The target was a DUF6795 domain-containing protein.

Target sequence: MNRKSIFCCALLLTGLLTQGYAMAFSKTLYLFSEVEGTVLLDGKPVQGVEIEQEYHWHWKNEHRKNTVQSDAQGRFHLPAVTAKSLTAGFMPHEPVIGQRLTLRYQGKDHKGWVFTKHNYDDLGEVKNRPLKFVCELNSEPVAHPETETFGICVIQ

Starting nanobody binder, numbered sequentially along the chain: EVQLVESGGGVVQPGGSLRLSCAASGFTFSGYAMSWVRQAPGKGPEWVSSIDDEGDIILYADSVKGRFTISRDNSKNTLYLQMNSLRPEDTALYYCARDPGFGLGGKFDVSSQGTLVTVSS

This is the structural model for those sequences.
Amino acid sequence: MNRKSIFCCALLLTGLLTQGYAMAFSKTLYLFSEVEGTVLLDGKPVQGVEIEQEYHWHWKNEHRKNTVQSDAQGRFHLPAVTAKSLTAGFMPHEPVIGQRLTLRYQGKDHKGWVFTKHNYDDLGEVKNRPLKFVCELNSEPVAHPETETFGICVIQ
Amino acid sequence: EVQLVESGGGVVQPGGSLRLSCAASGFTFSGYAMSWVRQAPGKGPEWVSSIDDEGDIILYADSVKGRFTISRDNSKNTLYLQMNSLRPEDTALYYCARDPGFGLGGKFDVSSQGTLVTVSS
């Protein structure tokens, strides 16, 4: 058996063990923690606002977008964006995920959330705080020094 | 090792211009907001300008709005500050900083040593 066949057979023979160990060492990477939010216009809930979630995972150079709309009570929900990667868990690299929420209503774009996450932790954006947002469309996007975040969405 | 090295300081007459550069190494430059900070002789640090990781969001101190322009080139890992219509009160040590807080007085986690800008007749 050549060297590649021996490595292949060893991987197959240890498949249950290494796959079990790989699953135990495989880390769930939170690229964008779960978001719950409410969109307001002059303090009143707004239905039909398009919320575009975007992330840029620098290590894999992966860019993805997902879009939801606010409901009759102005609420929206974005499930956590996760990945599992054996190589990300074992190969040294700097975690860098660019995160954006853009709120679109009546032809106008609003910067909801502009953040760069430097970890893979669940709720690692703002010191384990749930990302529960209130977003007033008629406000200007600002930096938020307490949370070191930017946009019209304010963490509750 | 994370490093920020700035250049471009010097002596210039009032109304003149200078361009500062800040070369970054040892980290993913394109994933960080960056800031310029200045410190005049005998005074505390003053935030000047910030730019987000992709260059979409730019903030200026009121004292420099309309005269200074921050920019970045992520392909060259370099931050810039174009300073026009310089005034004697712009005289300061200028340094660049990696800025997790968008220049809102938060702690910069890495900064350069600084380059002196002197504006005098």

Nothing was measured experimentally; all structures and effects on binding were computed predictions.

The first mutant carried I57→Y, at a binder position that rested against target K111, V114 and F150. Predicted binding was reduced, and the starting design remained the parent sequence. The complex could not be modelled reliably, although tyrosine may have been too bulky for this site.

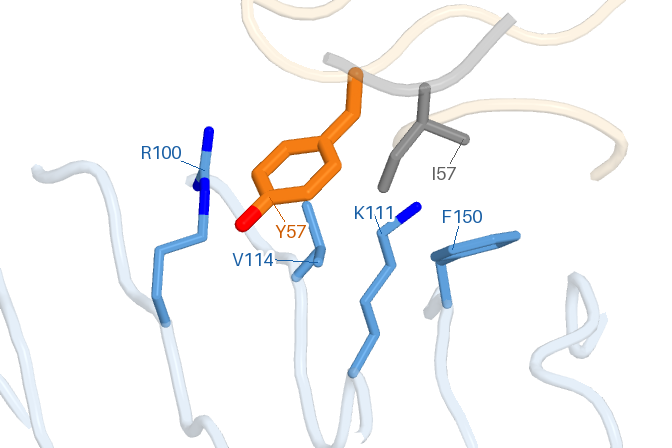
I57→Y near target R100, K111, V114 and F150, with the old side chain gray, the new one orange and target residues blue. Here and below, any dashes link polar atoms that lie close in one sampled model; the text follows the consensus of the predictions, so the two can differ.

T28→I and S30→G were introduced together. Binder T28 had hydrogen-bonded to target E94 through both backbone and side chain and lain against V96, while binder S30 only grazed target H58. The pair was predicted to boost binding and entered the parent sequence. I28 kept the backbone bond and packed against target H58, E94 and V96, whereas G30 stayed marginal. Broader packing by isoleucine plausibly helped, but neither mutation was tested alone.

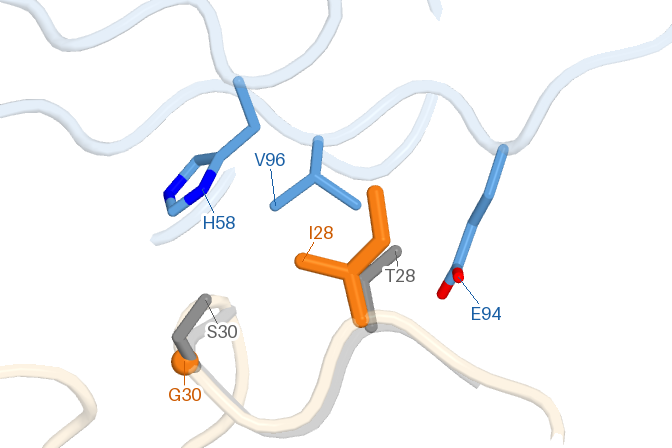
T28→I and S30→G with target H58, E94 and V96.

I57→T placed a small polar residue where binder I57 had met target K111, V114 and F150. Predicted binding improved, and the mutation was kept. T57 hydrogen-bonded to K111 and still touched F150, suggesting that a hydroxyl suited this partly polar site. Elsewhere, binder D52 reached target V114, and target E148 gained a salt bridge with binder K107 while losing its packing against binder P100.

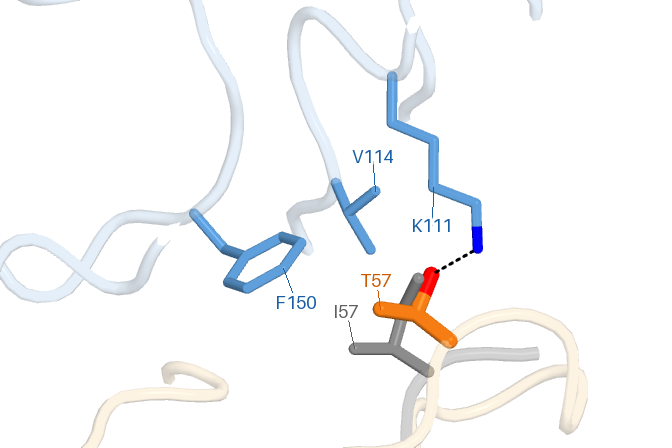
I57→T beside target K111, V114 and F150.

The next mutant combined F27→I and Y32→F. Binder F27 had only brushed target E94, whereas binder Y32 hydrogen-bonded to it and packed against both it and target H118. Expected affinity fell sharply, and the pair was discarded. F32 touched target V96 and H118, and I27 made no stable contact. E94 gained a salt bridge to binder R98, but lost its bond to the binder's I28 backbone and lay near the like-charged binder D109. Removing the tyrosine hydroxyl probably contributed, though its effect was not isolated.

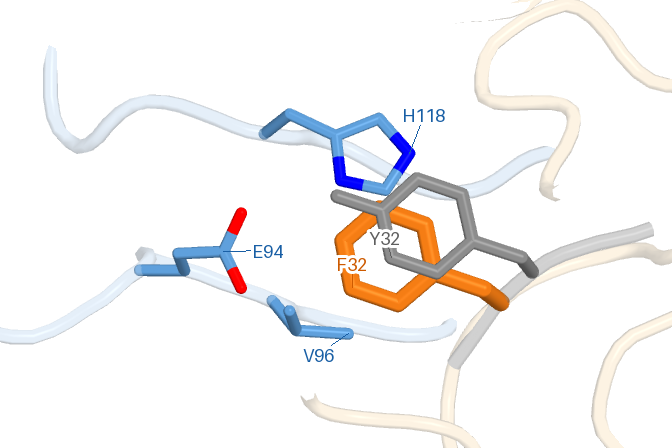
Y32→F with target E94, V96 and H118.

F27→G removed the binder ring that had skimmed target E94. This was predicted to diminish binding and was not retained. G27 had no lasting target contact, and the bond from the binder's I28 backbone to E94 again disappeared, although binder R98 bridged to E94. The ring may have supported the loop conformation that presented I28.

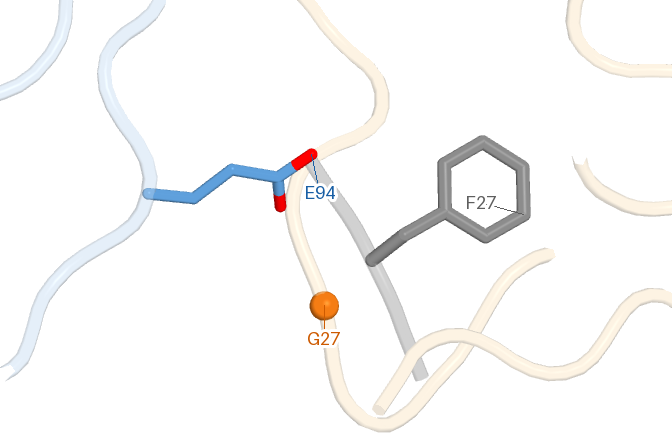
F27→G near target E94.

G31→T was paired with P100→E. Binder G31 had lightly touched target H58, V96, T116 and H118, and the backbone of binder P100 had hydrogen-bonded to H118. Predicted binding was greatly reduced, so neither was kept. No dependable bound arrangement emerged; crowding at position 31 and loss of proline's rigidity were both possible causes.

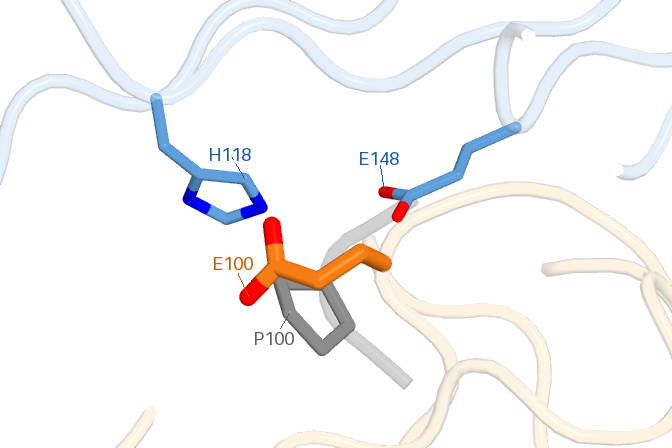
P100→E with target H118 and E148.

G101→N added a side chain where binder G101 had made only glancing contact with target E148. The mutation was expected to enhance affinity and joined the parent sequence. N101 packed against target F115, probably covering aromatic surface that glycine could not reach.

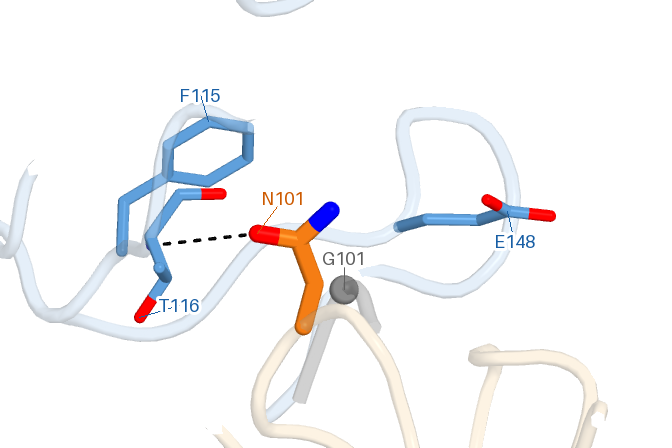
G101→N among target F115, T116 and E148.

F27→Y added a hydroxyl to the binder ring at the fringe of target E94. Predicted binding was essentially unchanged, and the parent sequence kept F27. Y27 made the same faint contact, consistent with either aromatic residue supporting the loop.

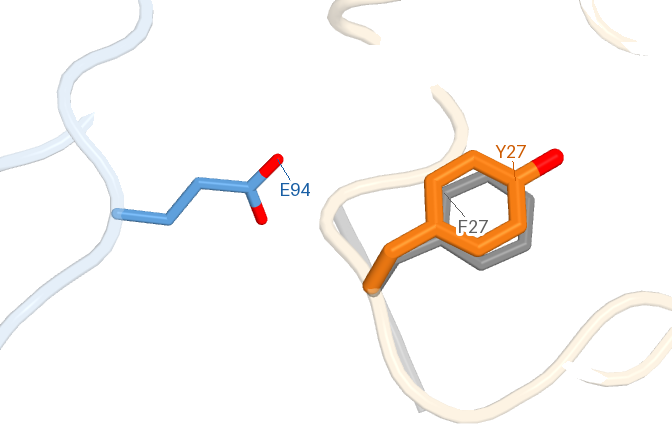
F27→Y beside target E94.

I28→Q and N101→S altered binder residues that had packed against target H58, E94 and V96, and against target F115, respectively. Together they reduced predicted binding and were dropped. Q28 hydrogen-bonded to E94 and still met V96, but no longer packed against H58 or E94. S101 retained F115 and bonded to the backbone of target E148. The added hydrogen bonds apparently did not make up for lost packing, though the cost could not be assigned to either mutation.

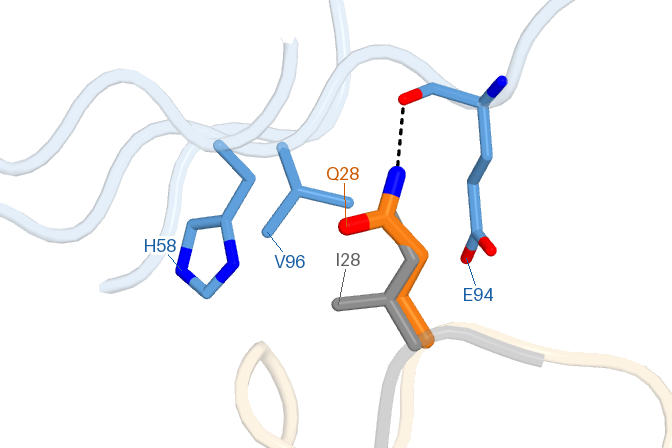
I28→Q with target H58, E94 and V96.

D56→K reversed the charge of a binder residue that scarcely reached target K111. It was expected to reduce affinity and was set aside. K56 lay at the margins of target R100 and K111, whose positive charges probably favored aspartate over lysine.

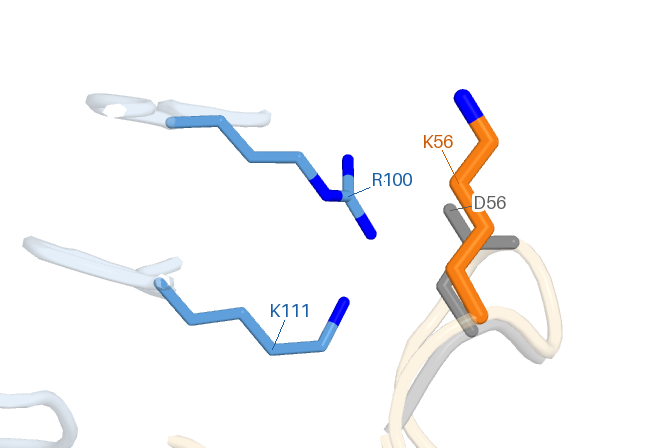
D56→K near target R100 and K111.

Another mutant carried G30→K and D52→N. Binder G30 had grazed target H58, while binder D52 formed a salt bridge with target R100 and leaned on V114. A large drop in predicted binding excluded the pair. N52 kept V114 but lost the salt bridge, and K30 settled against H58 as binder I28 lost its packing with target H58 and V96. Either the missing charge pair or the disturbance of I28 could have been responsible.

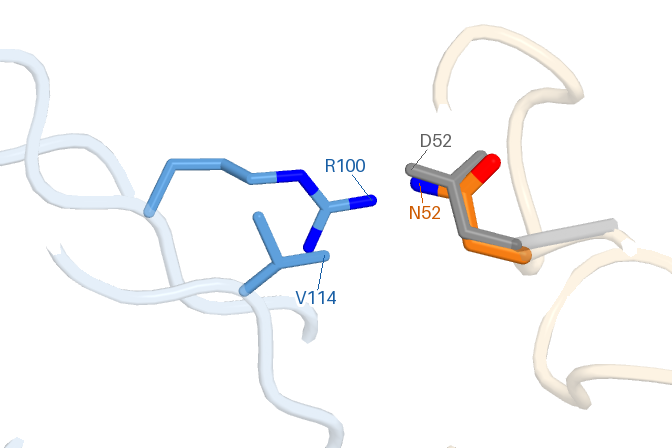
D52→N with target R100 and V114.

G31→E and Y32→R introduced neighboring charges. Binder G31 had sat at the edge of target H58, V96, T116 and H118, and binder Y32 had engaged target E94 and H118. The combination was predicted to diminish binding severely and was rejected. The binder could not be placed with confidence, so no contacts were available to explain the loss.

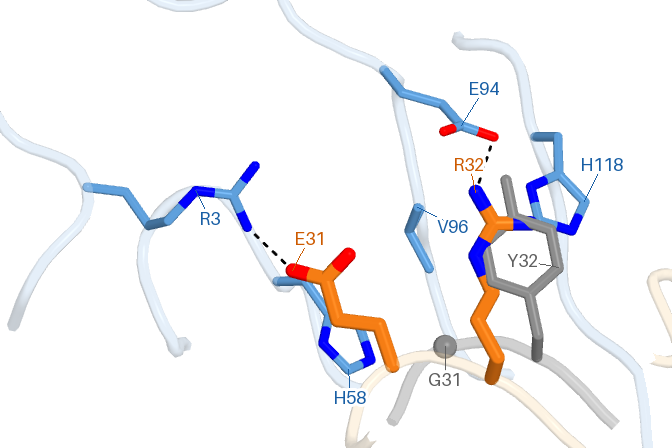
G31→E and Y32→R with target R3, H58, E94, V96 and H118.

G31→T was then tested alone, replacing the binder glycine that skirted target H58, V96, T116 and H118. Predicted binding was greatly reduced, and glycine stayed. Again there was no reliable complex, showing that this mutation was disruptive even without P100→E. The position may have lacked room for a side chain or required a backbone shape accessible mainly to glycine.

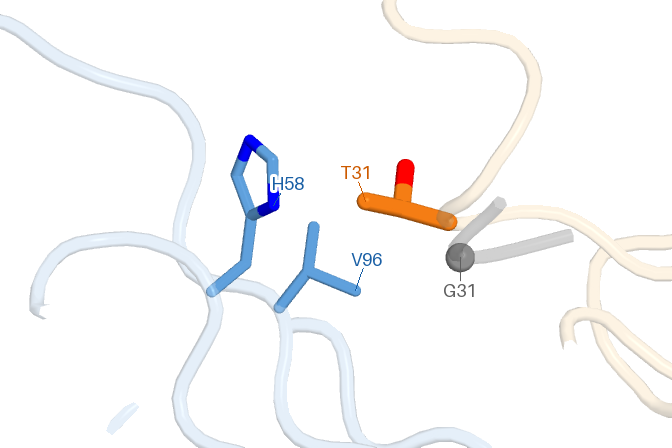
G31→T beside target H58 and V96.

T57→I restored the original binder residue where threonine had hydrogen-bonded to target K111 and packed against K111 and F150. The reversion reduced predicted binding and was not adopted. I57 touched target K111, V114 and F150 but could not form the hydrogen bond. Binder D52 and F102 also lost contact with V114, and binder L59 with F150, suggesting that the larger residue hindered its neighbors.

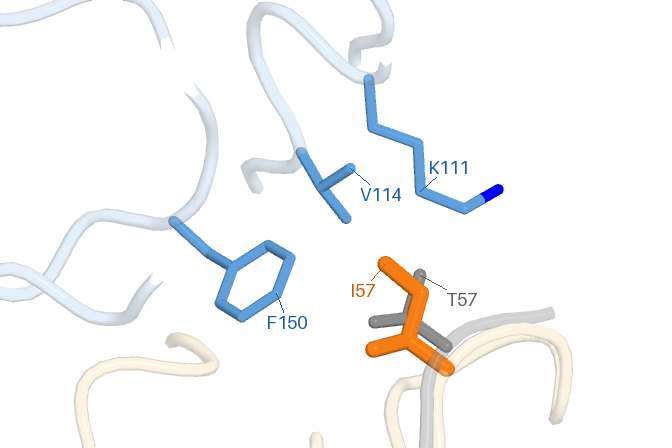
T57→I with target K111, V114 and F150.

T57→V exchanged the binder hydroxyl that bonded to target K111 for a methyl group. Expected affinity declined, so threonine was retained. V57 lay against target K111, V114 and F150, while binder F102 lost V114. Because valine closely matches threonine in shape, the result pointed to the hydroxyl, more than small size, as threonine's advantage.

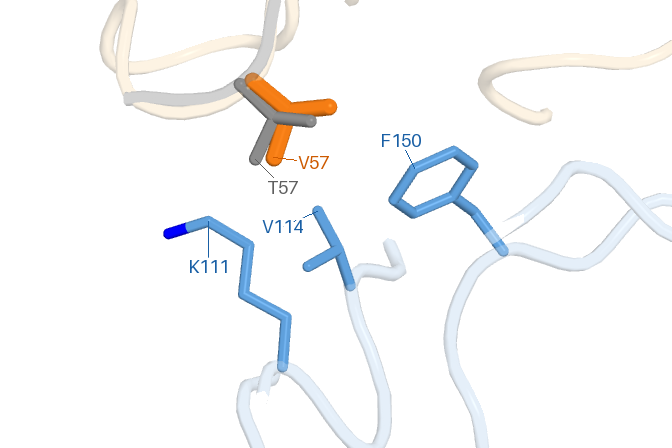
T57→V against target K111, V114 and F150.

Y32→V shortened the binder side chain that had hydrogen-bonded to target E94 and rested on E94 and H118. It was predicted to diminish binding markedly and was discarded. V32 made no consistent contact with the target. A new hydrogen bond between binder E54 and target H56 apparently could not replace the tyrosine's ring and hydroxyl.

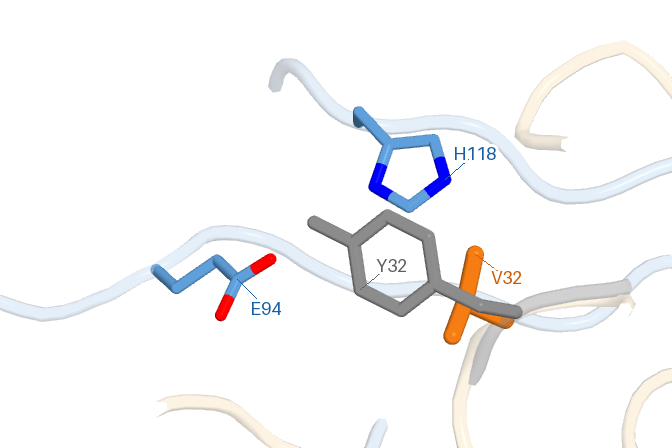
Y32→V with target E94 and H118.

G30→T enlarged a binder residue in slight contact with target H58. Predicted binding was reduced, leaving the parent sequence as it was. T30 still only brushed H58, while packing was lost between binder I28 and target E94 and between binder F102 and target V114. A side chain here may have shifted the loop, consistent with the paired mutants involving serine and lysine.

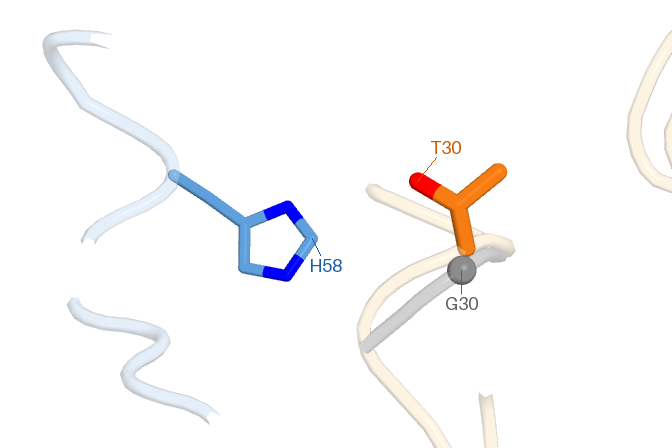
G30→T near target H58.

The best design carried T28→I, S30→G, I57→T and G101→N. Its predicted binding was greatly improved over the start, and its interface was modelled with confidence.

Final sequence: EVQLVESGGGVVQPGGSLRLSCAASGFIFGGYAMSWVRQAPGKGPEWVSSIDDEGDTILYADSVKGRFTISRDNSKNTLYLQMNSLRPEDTALYYCARDPNFGLGGKFDVSSQGTLVTVSS

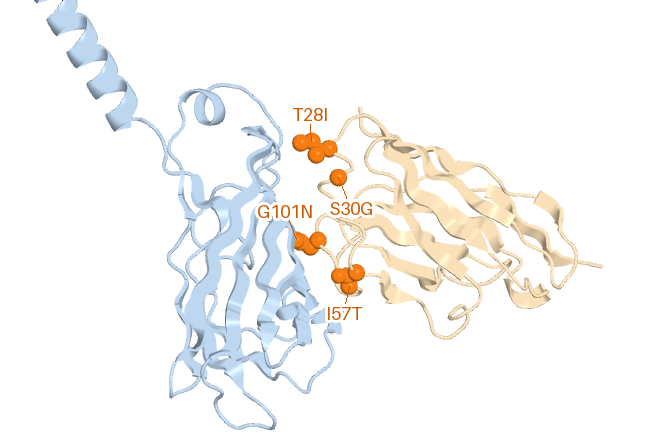
The final complex, with the target pale blue, the binder pale orange and side chains that differ from the start as orange spheres.

Overall, the predictions favored a binder that met target H58, E94, V96 and H118 with a nonpolar isoleucine at 28, its backbone bonded to E94, and a tyrosine at 32 supplying both ring and hydroxyl. An aromatic residue at binder position 27 and glycines at 30 and especially 31 appeared to support this arrangement. Target R100 was paired with the acidic binder residues D52 and D53, and target K111 was best served by a small hydroxyl-bearing residue at 57. Binder N101 covered target F115, while binder L59 and F102, which were never varied, packed against target F150. The predictions disfavored nonpolar or bulky residues at binder position 57, a positive charge at 56, removal of the ring at 27, and the tested replacements of G30, G31 and Y32. They also argued against neutralizing binder D52, although that evidence came only from a double mutant.